# Redesigning a minibinder for a Paenibacillus PemK/MazF toxin

The target was a type II toxin-antitoxin system PemK/MazF family toxin from an unclassified Paenibacillus.

Target sequence: MSYIPSQGDIIYLDFNPTKGYEQAGHRPAVVVSNNEFHRTGMMMVVPVTNTIQRHPLHIHLNEDNKIKGKIMCEQMKSLDYKARSPYKVDVLPSSILEEVIEIIQSCF

Starting minibinder: EKRISIKDAAKILGLNLDGMEEDGDMSYLEREKENETIEVFIDKKNGILWIRIRIKKDKNSKRSRLFVPGSYDPETDTVDESAFMKVINYQ

The two are predicted to dock like this:
Amino acid sequence: MSYIPSQGDIIYLDFNPTKGYEQAGHRPAVVVSNNEFHRTGMMMVVPVTNTIQRHPLHIHLNEDNKIKGKIMCEQMKSLDYKARSPYKVDVLPSSILEEVIEIIQSCF
Amino acid sequence: EKRISIKDAAKILGLNLDGMEEDGDMSYLEREKENETIEVFIDKKNGILWIRIRIKKDKNSKRSRLFVPGSYDPETDTVDESAFMKVINYQ
């Protein structure tokens, strides 16, 4: 069975190849796109980082999550999930997901 | 476009600029009240001001968050007045 993204999933995927300031490497990410959008074969994700420097667009994960770090809302990316072999490791609390979406929306 | 000095903006928001912290390339200041947190981020390198407000409506309600981007001019020590007014109107 292939993985199909659900909004709020925390997944691992390989972000390579990337260019410039784009976040690279194999790392956790949050699925922010809705489930209807995923029928296209695409997903929109925001990566998670372990950096400790404050950033206005970063949101900390709860201590209850298995994955630690900060969600980098400025690094949202649309990716073909079938081509990148993502796998689910956790689920983001809905309250934090709402904050992530609010921050992303403020960039428009 | 109208601009306001960071001193005047901070005074209106009740922020004490003496409490400004340096965190890498980012300057950071926060004020926390019982039901409201205001955070100010200044990216001096890129000339960006960010204001983040969190308002707790009650003990059992979802928190509200507003994020307001703006500009900061390090040569004049001024910020975008319109971004500042969005913060005022949100409260």

All the structures and binding outcomes described here were computed, and none was measured in an experiment.

Step 1. P69R increased predicted affinity and was carried into the parent sequence, the best design so far. The proline on binder strand 6 had only grazed target Ser106, and the arginine did the same. Further along the strand, however, binder Arg65 gained packing and a salt bridge with target Glu98. Proline fits poorly in most strands, so its removal may have helped indirectly by letting this one settle.

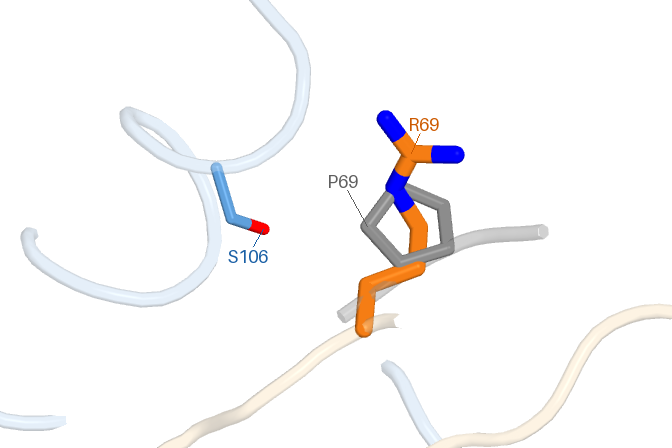
P69R beside target Ser106, with the old side chain in gray, the new one in orange and the target in blue. Only one of the repeated predictions is pictured each time, with dashes for its possible hydrogen bonds; the text goes by what most predictions agree on, which may be fewer bonds.

Step 2. G19E left predicted affinity essentially unchanged and was not kept. Neither glycine nor glutamate at this binder loop position made a lasting contact with the target, so the added charge apparently had nothing to act on.

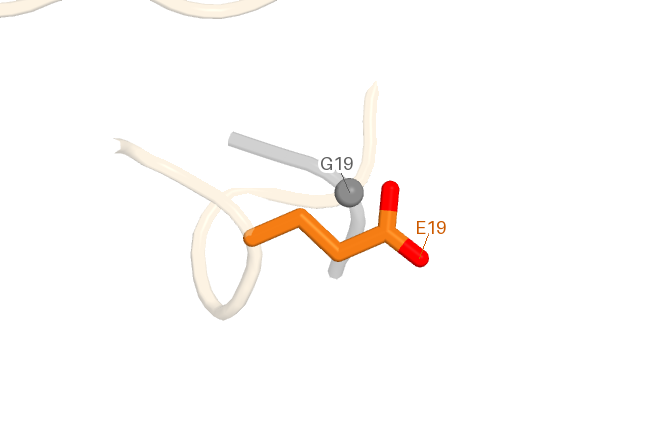
G19E, with no target residue near enough to draw.

Step 3. F41L+R63K+R65K caused a large predicted loss, and the binder could no longer be placed reliably on the target. In the parent sequence, Phe41 on strand 4 lay against the target loop residues Arg54, His55 and Pro56. Binder Arg63 brushed target Ser95, while binder Arg65 packed against target Glu98 and Glu99 and formed salt bridges with Glu98 and Glu102. Both lysines preserved the positive charge, which made the missing aromatic ring a plausible cause, but this step could not separate the mutations.

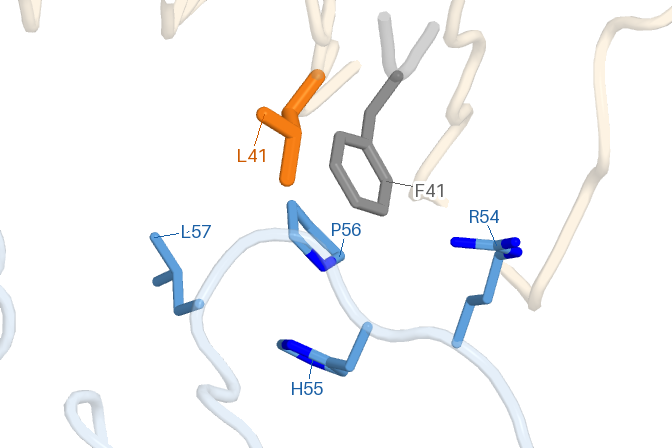
F41L with target Arg54, His55, Pro56 and Leu57.

Step 4. D23A ranked about level with the parent sequence, which stayed as it was. The aspartate on binder strand 2 had rested against target Gln53, which alanine hardly reached. Binder Phe67 gained packing with target Pro56, while binder Arg65 lost its contacts with target Glu98 and Glu102. These changes may have been minor, or may have offset one another.

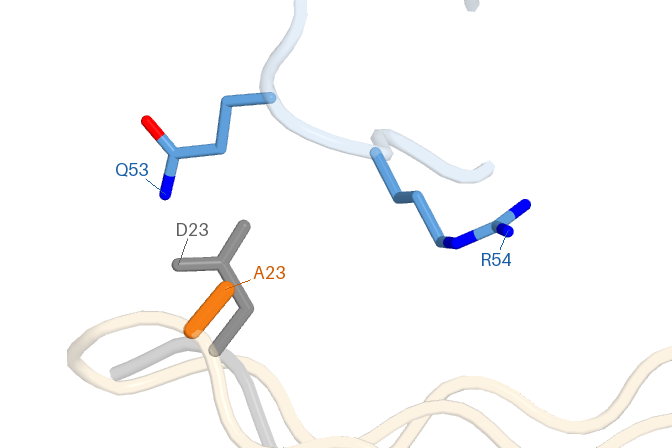
D23A with target Gln53 and Arg54.

Step 5. F41I made a far poorer predicted binder. With the phenyl ring gone from target Arg54, His55 and Pro56, no trustworthy binding arrangement emerged. Isoleucine is also hydrophobic, but it is smaller and branches close to the backbone, so this patch seemed to need a particular shape as well as a nonpolar surface.

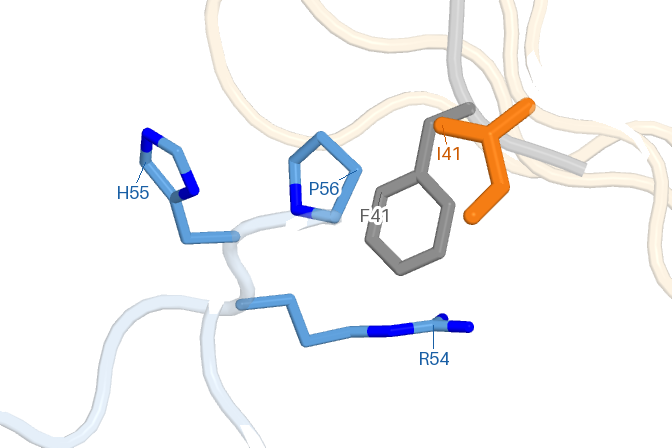
F41I with target Arg54, His55 and Pro56.

Step 6. With F41W, predicted affinity decreased, though less steeply than with isoleucine. The complex was again too uncertain for new contacts to be read. Tryptophan retained a flat aromatic face to offer target Arg54, His55 and Pro56, but its larger ring system may not have fitted the space that phenylalanine occupied.

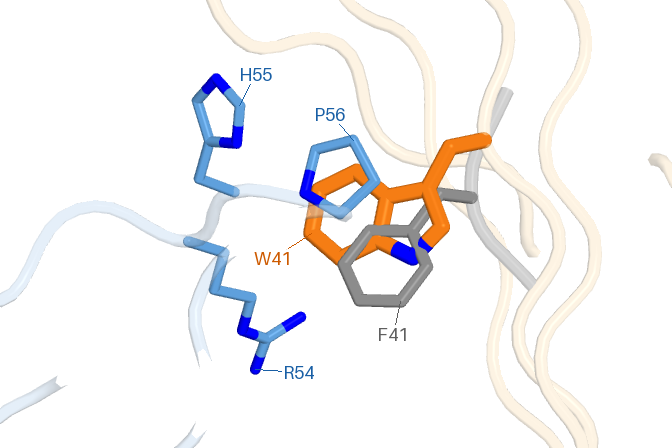
F41W with target Arg54, His55 and Pro56.

Step 7. R52K+F67L+Y90F brought a predicted gain and became the parent sequence. On binder strand 5, Arg52 had hydrogen-bonded to the backbone of target Pro56 and His58. Lysine kept only the bond to Pro56, but also packed against that residue. On strand 6, Phe67 had covered target Leu57, Ile103 and Ser106, whereas leucine met only Ile103. Position 90, in the binder's second helix, had no stable target contact before or after. The contacts did not clearly explain the gain, and no single mutation could be credited.

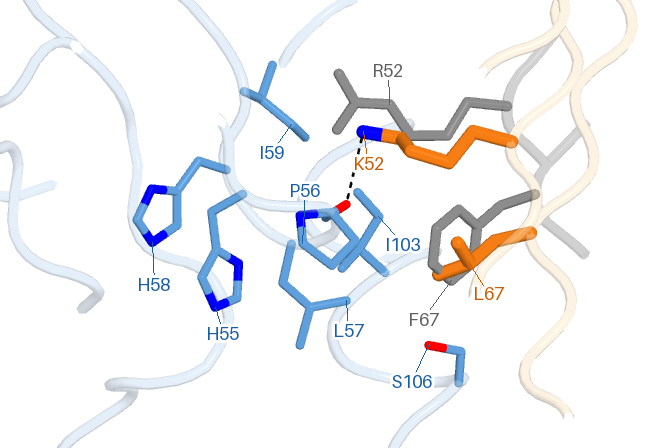
R52K and F67L with target His55 through Ile59, Ile103 and Ser106.

Step 8. F41M ranked far worse than the new parent sequence. The packing against target Arg54, His55 and Pro56 gave way to a complex with no dependable orientation. Methionine is flexible and unbranched, so isoleucine's branching was probably not the whole problem in step 5. More likely, the site favored a rigid, flat ring.

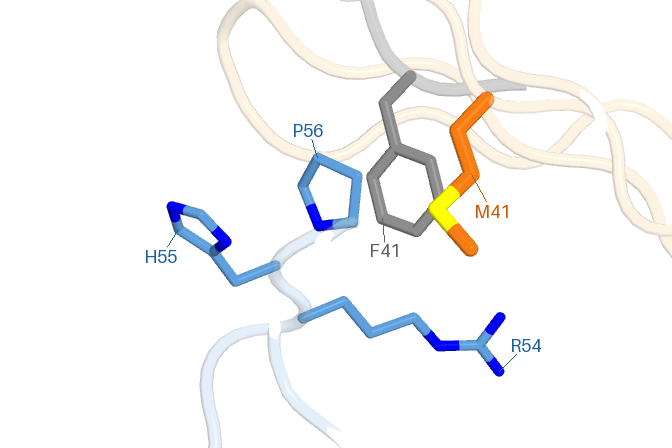
F41M with target Arg54, His55 and Pro56.

Step 9. G24Y+M26D+F41W sharply decreased predicted affinity and left the binder's placement unresolved. Binder Gly24, in a loop, had skimmed target Gln53, and Met26 on strand 3 had joined Phe41 in covering target Pro56. F41W had already been unfavorable alone in an earlier parent sequence. Putting a charge beside the nonpolar proline, or losing a flexible loop glycine, could have added to the cost, though neither was tested separately.

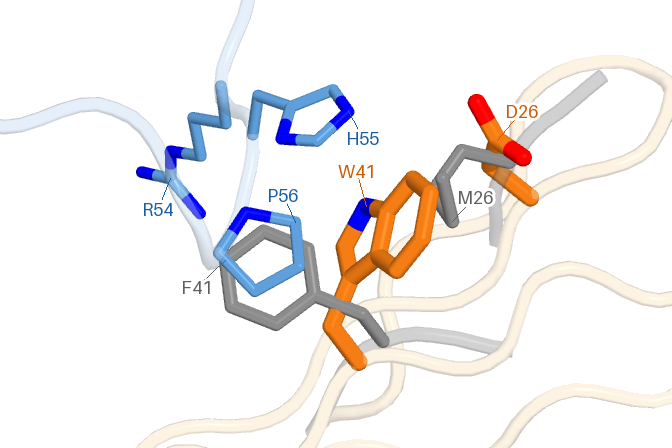
F41W and M26D with target Arg54, His55 and Pro56.

Step 10. Y28D+K52I+R65Y produced a large predicted loss, and the binder shifted on the target. On strand 3, Asp28 still lay against target Arg54, as tyrosine had, and added a salt bridge to it. Binder Glu30 and Glu39 also paired with that arginine, but Glu21 lost its salt bridge to it and Asp23 lost a hydrogen bond to its backbone. Binder Ile52 touched target Pro56 without lysine's hydrogen bond. Binder Tyr65 spread over target Glu99, Glu102 and Ile103, but could not replace arginine's salt bridge to Glu102. The new charge pairs apparently did not make up for the polar contacts given up, although the blame could not be assigned to one mutation.

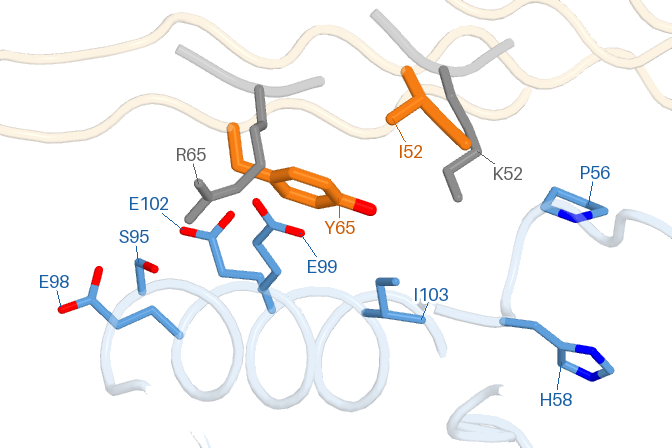
R65Y and K52I with target Pro56, His58, Ser95, Glu98, Glu99, Glu102 and Ile103.

Step 11. F41I, tried this time in the parent sequence from step 7, again ranked far worse. As before, no reliable complex was modelled once the ring had left target Arg54, His55 and Pro56. The mutations at binder positions 52, 67 and 90 had evidently not eased the dependence on Phe41.

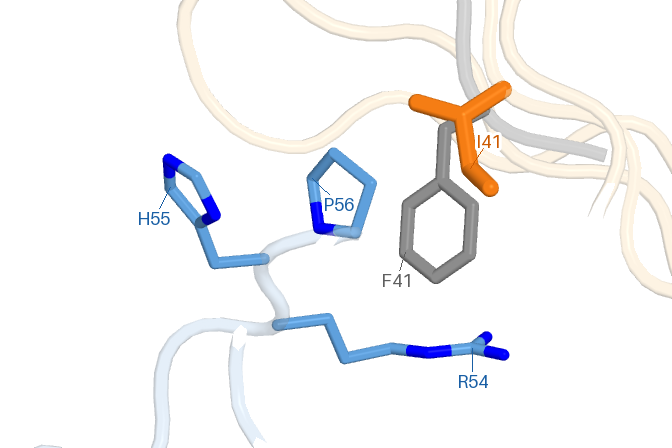
F41I beside target Arg54, His55 and Pro56.

Step 12. K52T gave a poorer predicted binder. Lysine had both leaned on target Pro56 and hydrogen-bonded to its backbone, while threonine made no persistent contact, probably because it was too short. A new salt bridge between binder Arg65 and target Glu99 did not compensate.

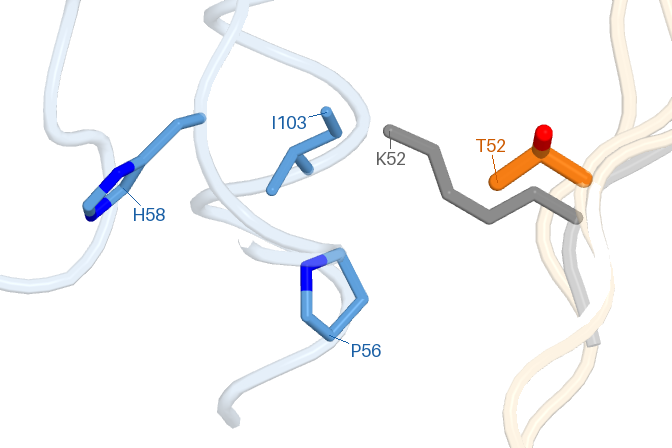
K52T with target Pro56, His58 and Ile103.

Step 13. R69I led to a predicted loss. Neither side chain held a steady contact with the target in this comparison, yet the binder moved. Its Arg65 let go of target Glu99 and Glu102, and its Leu67 left target Ile103. In exchange, binder Lys52 hydrogen-bonded to the backbone of target His58, while binder Arg63 and the Ser64 backbone engaged target Glu102. Position 69 may have influenced how strand 6 sat against the target helix, which suggested that arginine offered something beyond the absence of proline.

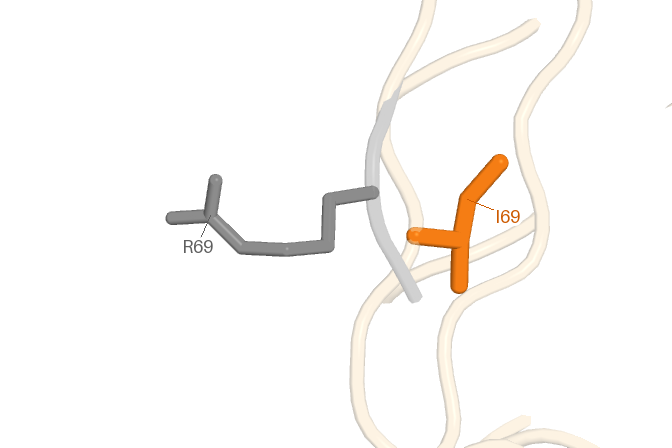
R69I, with the old binder superimposed on the new pose and no target residue near enough to draw.

Step 14. W50Y ranked better and joined the parent sequence. Tryptophan on binder strand 5 had contacted target Pro56 and Leu57, and the smaller tyrosine kept only Pro56. Binder Arg69 now packed against target Ser106 and hydrogen-bonded to it, while binder Leu67 lost touch with target Ile103. The smaller ring may have allowed a subtle adjustment that brought Arg69 within reach.

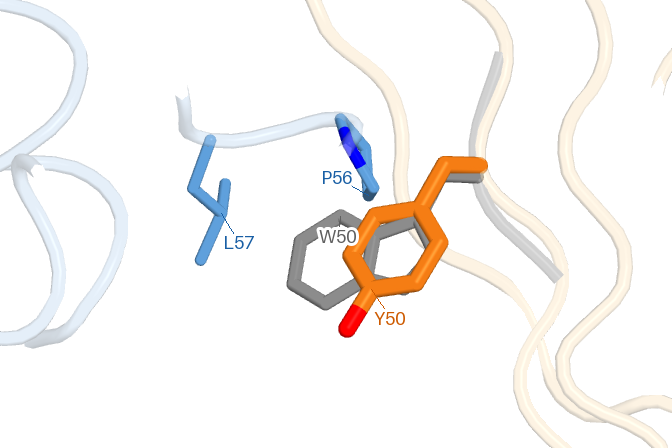
W50Y with target Pro56 and Leu57.

Step 15. D23E made no appreciable difference to predicted affinity, so aspartate stayed. Where binder Asp23 had packed against target Gln53, the longer glutamate only brushed target Gln53 and Arg54. Together with step 4, this suggested that the position tolerated some change in both length and charge.

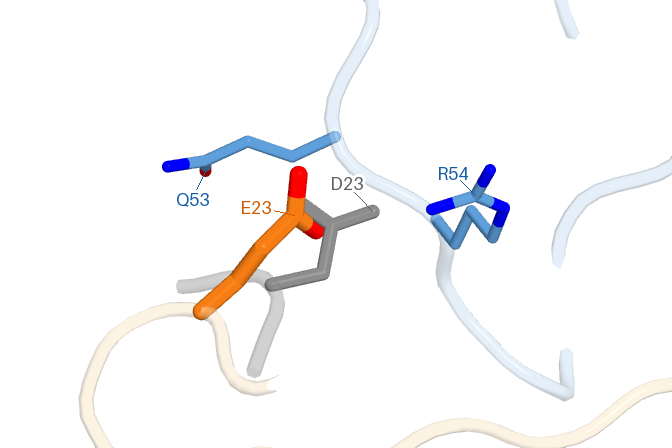
D23E with target Gln53 and Arg54.

Step 16. R63E increased predicted affinity and was kept. The arginine in this binder loop had no steady partner on the target, and the glutamate ended up near target Glu99, a pairing of like charges that would normally be unfavorable. Its neighbor, binder Lys62, gained a salt bridge with target Glu98. The mutated residue's own contacts did not explain the gain, which may have come from repositioning Lys62.

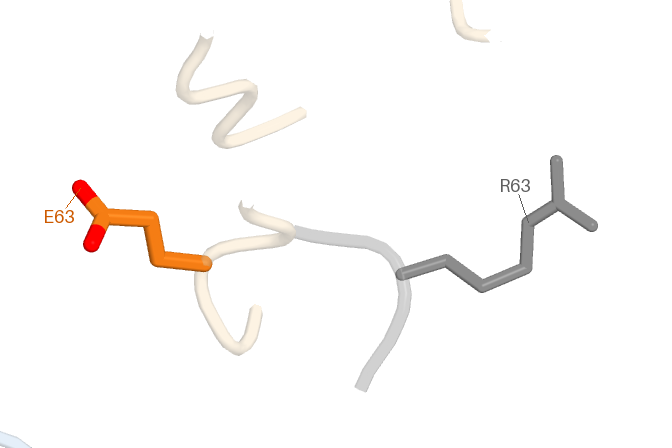
R63E, with the old binder superimposed on the new pose and no target residue near enough to draw.

The best design carried P69R+R52K+F67L+Y90F+W50Y+R63E. It ranked far better than the starting minibinder, and its interface was predicted with confidence.

Final minibinder: EKRISIKDAAKILGLNLDGMEEDGDMSYLEREKENETIEVFIDKKNGILYIKIRIKKDKNSKESRLLVRGSYDPETDTVDESAFMKVINFQ

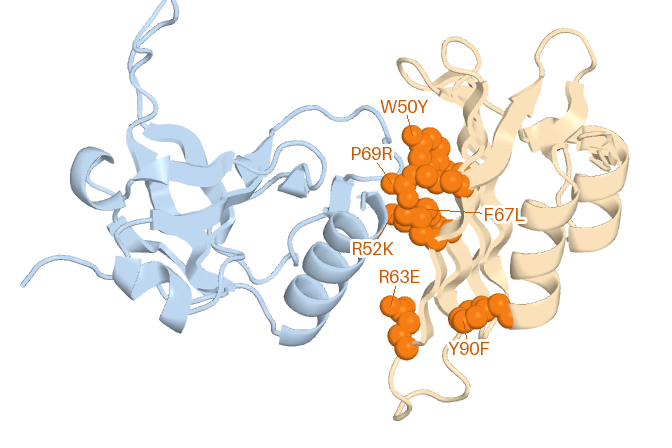
The whole final complex, with the target in pale blue, the binder in pale orange and the side chains that differ from the start as orange spheres.

The predictions favored a binder that covered the target's Gln53 to Pro56 loop with well-fitted side chains. The clearest preference was for phenylalanine at binder position 41, against target Arg54, His55 and Pro56. Binder Met26, Tyr50 and Lys52 surrounded that proline, with tyrosine preferred to tryptophan at 50 and a long hydrogen-bond donor favored at 52. Target Arg54 was met by the ring of binder Tyr28 and the negative charge of Glu21. Binder Asp23 hydrogen-bonded to its backbone, although alanine or glutamate ranked about as well there.

Along the target's acidic helix, the predictions favored long, positively charged side chains at particular positions. Binder Lys62 paired with target Glu98, the binder's own Arg54 with target Glu99, and binder Arg65 with target Glu102, while binder Arg69 hydrogen-bonded to target Ser106. Positive charge was not preferred everywhere, since glutamate ranked above arginine at binder position 63.

The binder choices to avoid, by these predictions, were isoleucine, methionine or tryptophan at 41, a short threonine at 52, and proline or isoleucine at 69. Aspartate at 26 or 28 and replacements for Arg65 also deserved caution, though they appeared only in combinations and their individual costs remained unknown.